# Reviewing a nanobody against a Pyrobaculum PaREP1/PaREP8 protein

The site on this archaeal PaREP1/PaREP8 family protein from Pyrobaculum is largely helical, with exposed aromatic rings, aliphatic side chains beside them and positive charges at one edge. A binder has to cover the greasy surface without crowding it, while leaving polar groups access to partners or water. All structures and binding changes described here came from computation, not experiment.

Target sequence: MSFVEFLKSVDGPLRFYLQYSLRKAGTDLENLREEEALRVIAKVAGGHVAEVFYAMYLESKQKGKLLALVSA

Starting nanobody (VHH): EVKLVESGGGLVQPGGSLRLSCAASGSVSSLEFEGWYRQTPGKQRDLVADIANDGETQYGDSVKGRFTISRDNTKNTVYLQMNSLKPEDTAVYYCYGMTFILRVYWGQGTQVTVSS

Computed backbone of the complex, before any changes:
């Protein structure tokens, strides 16, 4: 799962915040490119927010790896 | 810290209306976003409505045109006007508030039951 795919999976109030922030910057999740995603979020919402989303993404990847190993 | 208290839930007939209130206290100036979610037993919380500090709103597809979120800054209270209620709207309704540092506060929930 890529970082942009993770961002598209965010639910709850954080999803509204992400969508709101991207709209104010003149973009959206559909047009967000993988190679610039972290940089764009840091620009529109701030570096701390970008770090929070990226940490959530890394945590999601680790849980997915564990589930795949257990299921095999 | 922020405390949220919902009120206005109850039993109503199909086609009826209810107005929910969510009163915020504490560090209320830290809230940038507020809104409502709802939950039925055994299911995840579904978006009902969001409102940003600048007045921008978002609605769940199933409630668009029937529900309206609004905010009274003098009372630190967010309202959900629910019109044309259907049995499918039966749920526990939760108010939330979110700060600019992504800290989310939830209310205790209020039951809305739409039944003949």
């Amino acid at each position: 799962m890529s970082f942009v795919e993770f961002l598209k999976s965010v639910d709850g109030p954080l999803r509204f915040y992400l969508q709101y922030s991207l709209r104010k910057a003149g973009t959206d999740l559909e047009n967000l490119r993988e190679e610039e995603a972290l940089r764009v979020i840091a620009k529109v919402a701030g570096g701390h927010v970008a770090e929070v989303f990226y940490a959530m993404y890394l945590e999601s990847k680790q849980k997915g790896k564990l589930l795949a190993l257990v299921s095999a | 810290e922020v405390k949220l208290v919902e009120s206005g839930g109850g039993l109503v007939q199909p086609g009826g209306s209810l107005r929910l209130s969510c009163a915020a206290s504490g560090s209320v100036s830290s809230l940038e976003f507020e809104g409502w979610y709802r939950q039925t037993p055994g299911k995840q919380r579904d978006l009902v409505a969001d409102i940003a500090n600048d007045g921008e709103t978002q609605y769940g597809d199933s409630v668009k045109g029937r529900f309206t979120i609004s905010r009274d800054n003098t009372k630190n209270t967010v309202y959900l006007q629910m019109n044309s209620l259907k049995p499918e709207d039966t749920a526990v309704y939760y108010c939330y508030g979110m700060t600019f540092i992504l800290r989310v506060y939830w209310g205790q929930g209020t039951q809305v039951t739409v039944s003949s």

Residues are numbered sequentially along each chain, not by an antibody scheme. In the starting model, the binder's CDR1 and CDR2 lay against target F16, Y17 and Y20, while CDR3 reached from target P13 and L14 to a second helical segment bearing V49, V52 and F53. Each candidate made replacements in the running best, initially the starting design.

## The aromatic face and the proline beside it

The first candidate was D54N/Y96G. Binder D54, in CDR2, hydrogen-bonded to target Y20 and formed a salt bridge with K24, while binder Y96, in CDR3, rested on target P13. Predicted binding fell sharply, and no reliable pose emerged. Losing the charge, the ring over the proline, or both could have been responsible.

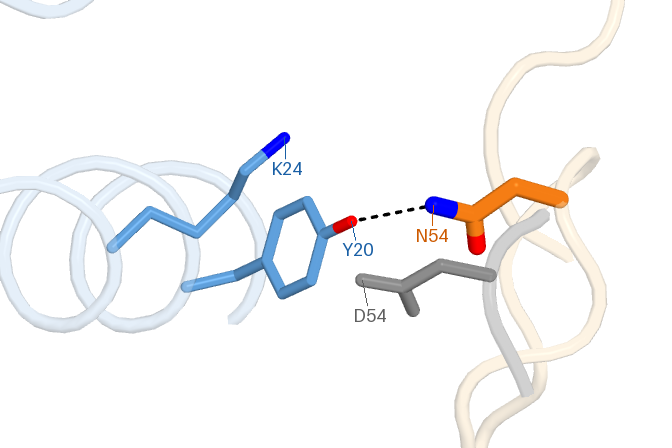
D54N near target Y20 and K24, with the old side chain gray, the new one orange and target residues blue. Dashes in these pictures mark polar contacts in a single prediction; only those that persist from model to model count as bonds in the text.

In A52W/Y96I, the binder's small CDR2 residue A52 had sat against target F16 and Y20, and Y96 against target P13. In a word, the prediction was worse, and by a wide margin. The model could not place the binder with confidence. A rigid indole may not fit between those rings, though isoleucine might also have covered the proline poorly.

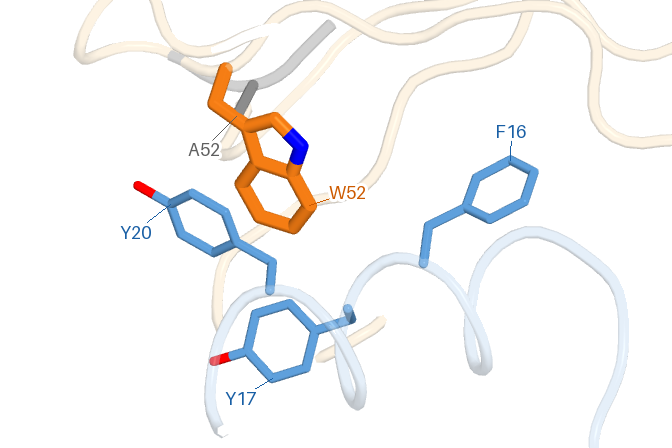
A52W beside target F16, Y17 and Y20.

I51Y/M98Y changed binder I51, which only grazed target F16, and CDR3's M98, which lay across target P13, L14 and Y17. With these replacements, the complex was predicted to form far less readily. No dependable structure resulted, but a flexible methionine plausibly follows that uneven surface better than a flat ring.

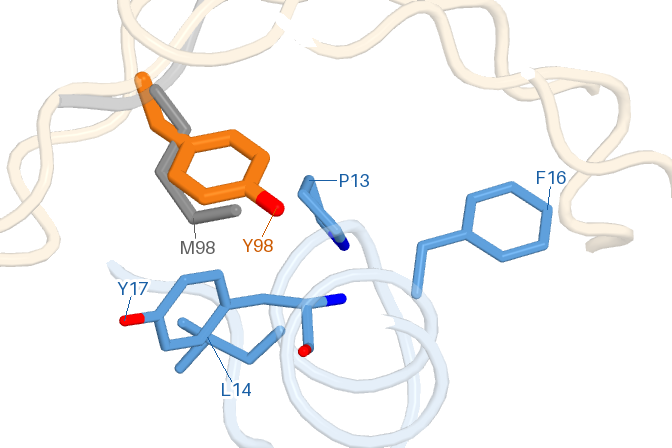
M98Y among target P13, L14, F16 and Y17.

F33L/D50Y altered two binder residues touching target F16: D50 in CDR2, and F33 in CDR1, which also met target Y17 and Y20. Adding this pair was expected to make binding much weaker. The pose was uncertain, so crowding of F16 by the new tyrosine remained only a possibility.

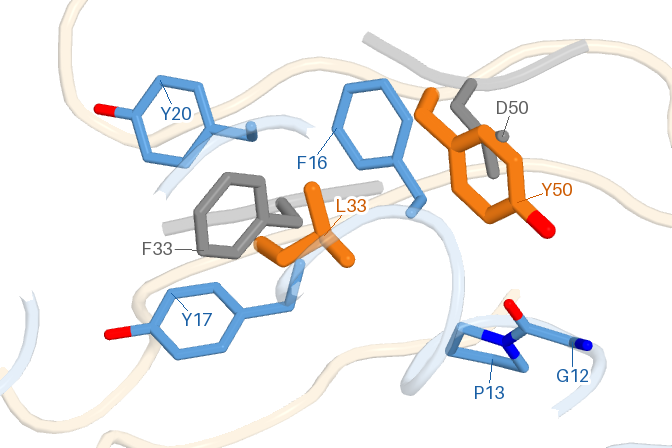
F33L/D50Y with target G12, P13, F16, Y17 and Y20.

F33I/Y96M removed the binder ring on target F16, Y17 and Y20, along with the one on target P13. Predicted binding stayed about where it was, and the starting design was retained. Binder I33 kept F16 and Y17 but not Y20, and M96 still covered P13. Elsewhere, binder E32 gained target Y17 and the F100 backbone hydrogen-bonded to target H48, while binder E56 lost its salt bridge to target K24. Gains may have offset losses; apparently neither position strictly required a ring.

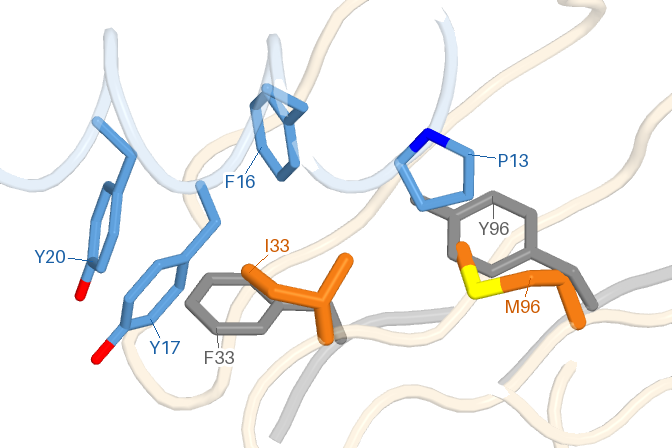
F33I/Y96M against target P13, F16, Y17 and Y20.

F33Y/D54I added a hydroxyl to the binder ring facing the target's aromatic cluster and removed the carboxylate that engaged target Y20 and K24. The computed verdict was much worse, with no trustworthy pose. Burying a hydroxyl could be costly, and isoleucine can make neither of the aspartate's polar interactions.

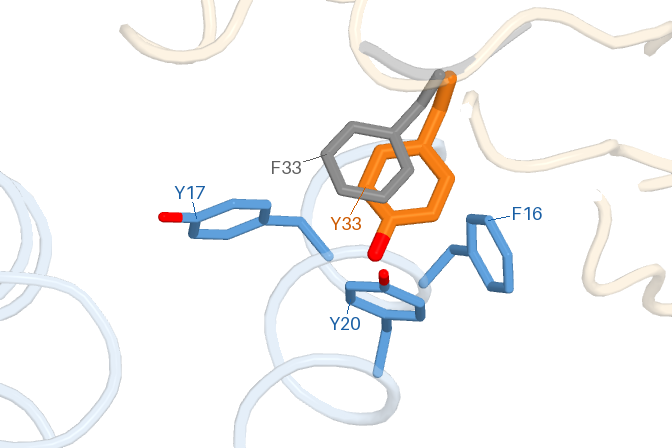
F33Y laid onto the earlier design's pose, with target F16, Y17 and Y20.

D50L/M98L put leucine at both the binder's D50, against target F16, and its M98, against target P13, L14 and Y17. The modelled complex formed far less readily, and its arrangement was unresolved. Extra hydrophobicity at 50 or branching at 98 may have been unsuitable, but their effects could not be separated.

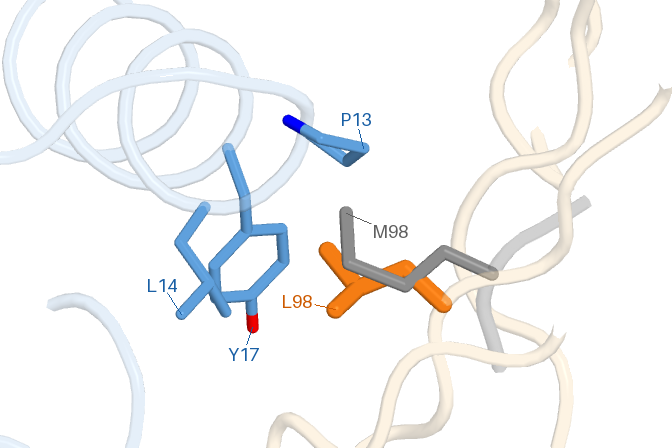
M98L next to target P13, L14 and Y17.

## The CDR2 and CDR3 flanks

Q58E/V104I involved binder Q58, which touched target F16 from CDR2, and V104, which just brushed target P13 from CDR3. The pair was expected to make essentially no difference to binding and was not kept. Binder E58 still met F16, and I104 reached both P13 and L14, so the added contact brought no evident net benefit.

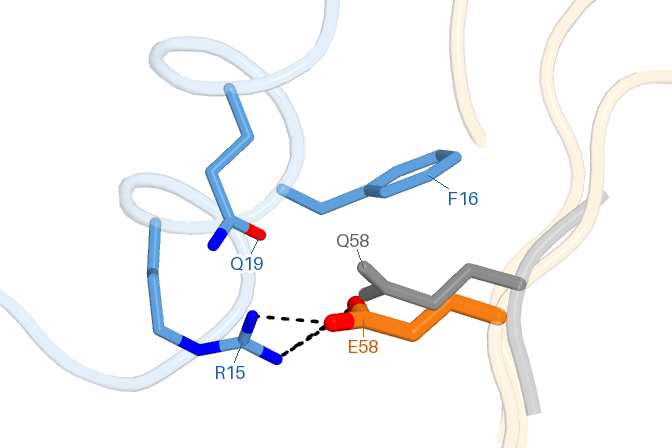
Q58E near target R15, F16 and Q19.

E56W/F100W replaced binder E56, which lay on target Y20 and formed salt bridges with R23 and K24, and binder F100, which scarcely reached target Y17 and V49. Predicted binding rose sharply, and this candidate became the running best. In CDR2, W56 spread over target F16, Q19, Y20 and R23, while in CDR3 the W100 backbone hydrogen-bonded to target Y17. Binder Q58 gained a hydrogen bond to target Q19, and V104 settled onto target P13. A broad indole probably repaid more than the exposed salt bridges had, although the credit belonged to the pair.

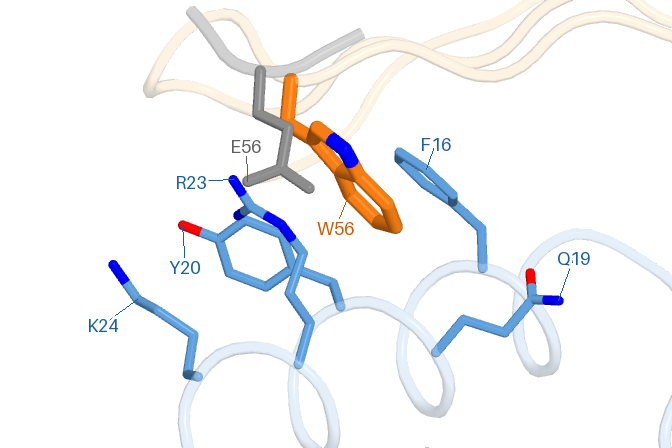
E56W with target F16, Q19, Y20, R23 and K24.

W56E/Q58G took away the binder indole spanning target F16, Q19, Y20 and R23, plus the glutamine that touched F16 and bonded to Q19. The prediction, in short, was far worse. Binder E56 recovered only Y20 and the R23 salt bridge, G58 hardly reached F16, and binder W100 lost its backbone bond to target Y17. Uncovering F16 and Q19 probably explained much of the decline.

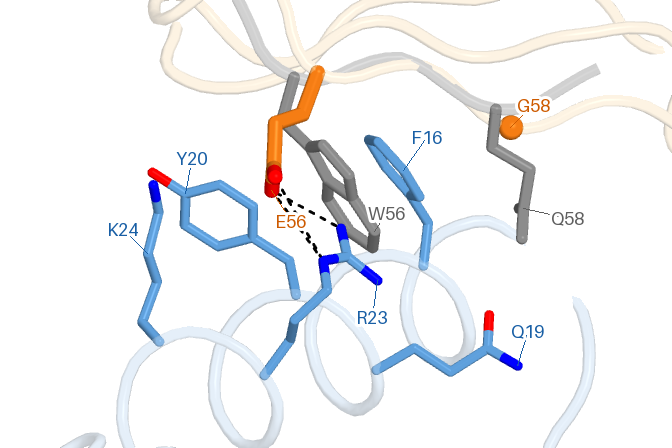
W56E/Q58G facing target F16, Q19, Y20, R23 and K24.

W56E/V104I removed the same broadly packed indole and lengthened the binder valine on target P13. This complex was predicted to form less readily than the running best. Binder E56 again held Y20 and R23, I104 added target L14, and W100 touched target H48, but the hydrogen bonds to target Q19 and Y17 disappeared. Since V104I had earlier been part of a neutral pair, losing W56 was the likelier cause.

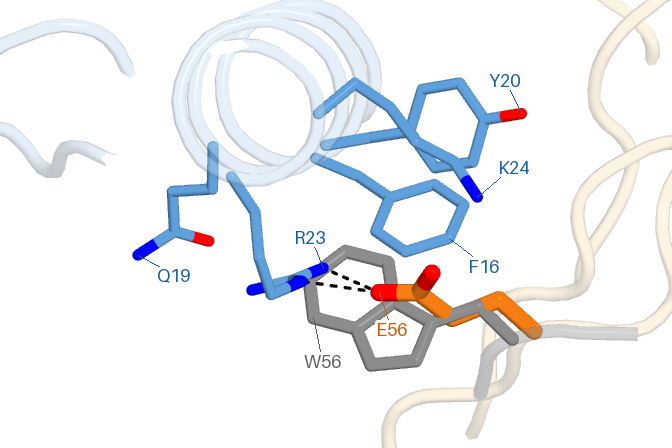
W56E alongside target F16, Q19, Y20, R23 and K24.

D54Y/Q58W placed large rings where binder D54 had hydrogen-bonded to target Y20 and binder Q58 had engaged target F16 and Q19. Binding was expected to be much weaker, and the model found no convincing pose. Both original hydrogen bonds were at risk, and more rings around binder W56 may have overfilled this flank.

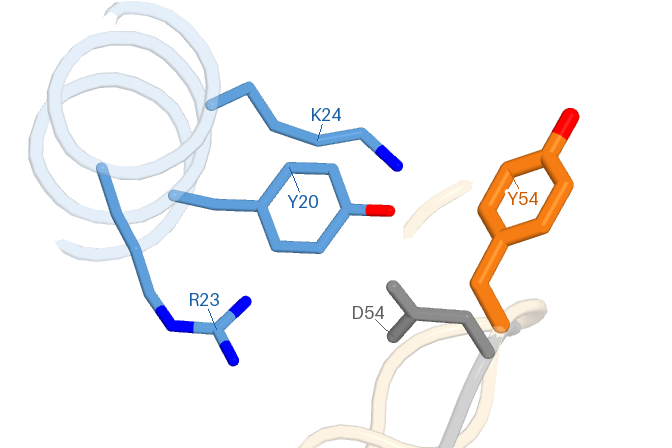
D54Y laid onto the earlier design's pose, with target Y20, R23 and K24.

## The central patch and its borders

D50F/L102F changed binder D50, against target F16, and CDR3's L102, which bridged target L14, Y17, V52 and F53. Computed binding dropped steeply, leaving no credible pose. Leucine may fit between the helices better than phenylalanine, but this was also another bulky hydrophobe at binder position 50.

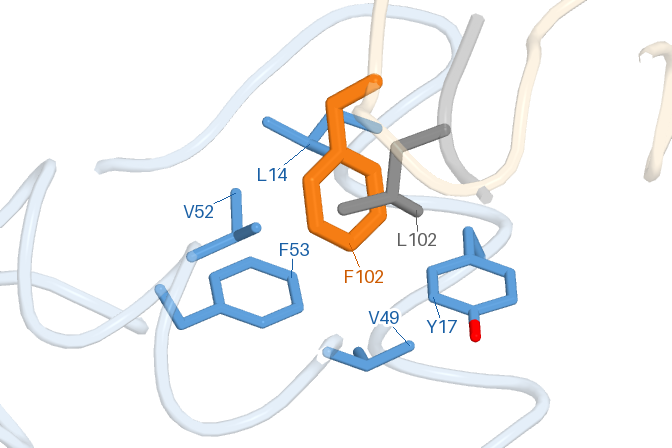
L102F among target L14, Y17, V49, V52 and F53.

F33W/Y96S enlarged the binder ring on target F16, Y17 and Y20 and shrank the side chain on target P13. The predicted result was far worse, with the binder's placement uncertain. Crowding at the aromatic face and exposure of the proline were both plausible causes.

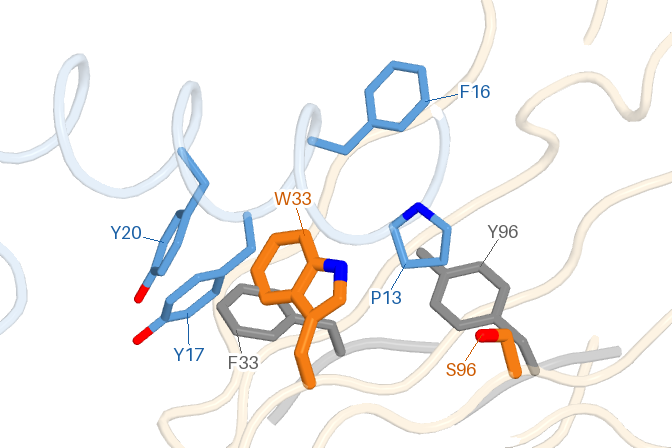
F33W/Y96S with target P13, F16, Y17 and Y20.

D50L/V104R replaced the binder aspartate on target F16 and the valine on target P13. The complex was predicted to form much less readily. Binder L50 still touched F16, but R104 only skimmed target L14. Framework residue Y37 lost its contact and backbone hydrogen bond with target G12, and binder F33 traded target Y20 for P13. New contacts from binder E32 to target Y17 and binder D54 to target R23 apparently could not make up for this shift in seating.

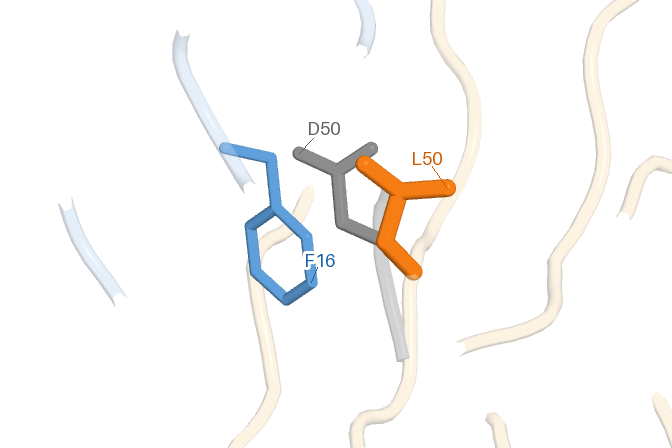
D50L against target F16.

F33L/W56F reduced two binder side chains, one on target F16, Y17 and Y20 and the other on target F16, Q19, Y20 and R23. Together they were expected to weaken binding. Binder L33 kept its partners, whereas F56 held only F16 and R23. Binder D54 exchanged its Y20 hydrogen bond for a salt bridge to R23, and W100 gained packing and a backbone bond with target H48, but binder L102 and V104 slipped off target F53 and P13, respectively. The smaller ring at 56 probably covered too little, though L33 may have contributed.

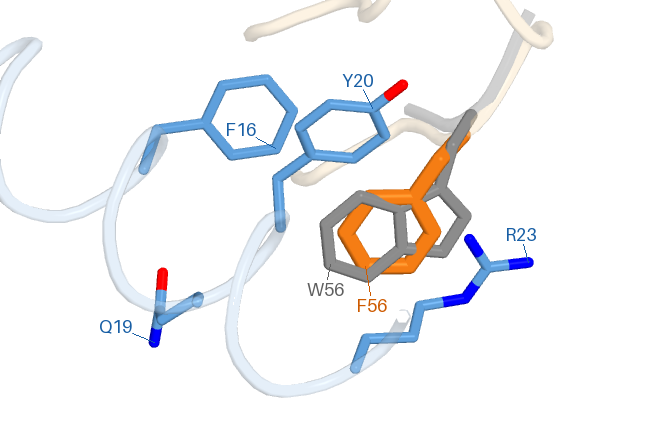
W56F beside target F16, Q19, Y20 and R23.

A52K/V104L lengthened the binder alanine against target F16 and Y20 and the valine against target P13. Predicted binding went up, and this candidate became the running best. Binder K52 and L104 kept the same partners, while binder W100 gained target Y20. Lysine's flexible stem may lie along the rings with its charge exposed, as tryptophan could not, but the contacts did not show which replacement helped.

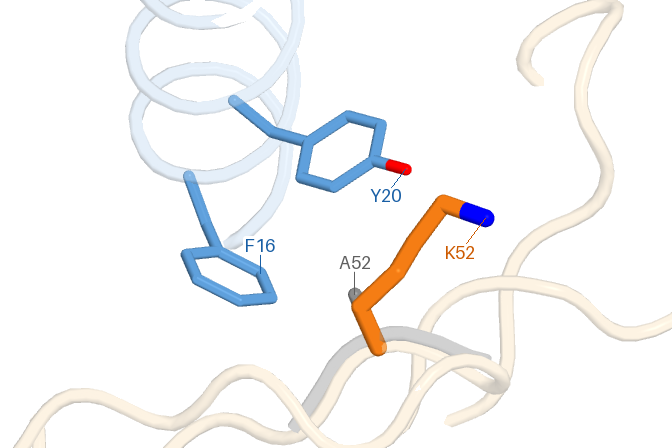
A52K against target F16 and Y20.

## The whole interface

The best design overall carried A52K/E56W/F100W/V104L. It was predicted to bind far better than the start, with moderate confidence in the modelled interface.

Final sequence: EVKLVESGGGLVQPGGSLRLSCAASGSVSSLEFEGWYRQTPGKQRDLVADIKNDGWTQYGDSVKGRFTISRDNTKNTVYLQMNSLKPEDTAVYYCYGMTWILRLYWGQGTQVTVSS

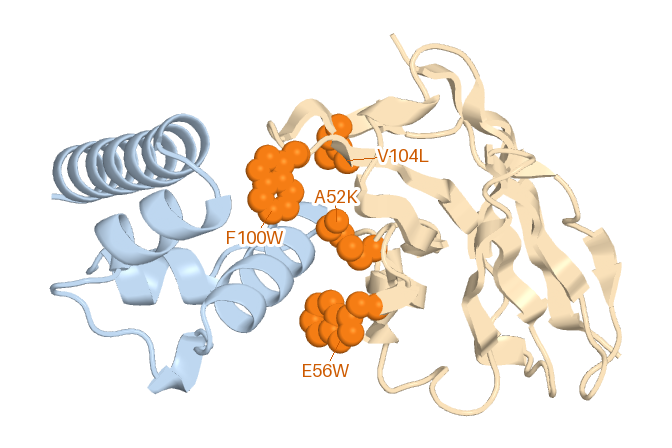
The final complex, with the target pale blue, the binder pale orange and side chains that differ from the start as orange spheres.

The predictions favored broad coverage of target F16, Y17 and Y20. Binder position 56 had the best support, with tryptophan preferred to glutamate or phenylalanine, though never changed alone. Around it, the best design used a medium-sized hydrophobe at 33, a flexible chain at 52, and hydrogen bonds from D54 to target Y20 and Q58 to target Q19.

Target P13 and L14 appeared to want nonpolar cover, shared among binder Y96, M98, L102, L104 and W106, with Y37 bonding to the target G12 backbone. Binder L102 also reached target V49 and V52, while W100 linked target Y17 and Y20 to A45, and I101 touched target H48.

The predictions argued against indiscriminate bulk. Every candidate that replaced binder D50, D54, M98 or L102 fared far worse, as did those with tyrosine or tryptophan at 33, tryptophan at 52, glycine, serine or isoleucine at 96, or arginine at 104. Because all were paired replacements, these are cautions rather than individual verdicts. The favored binder kept its central fit and placed its large rings on the flanks, at 56 and 100.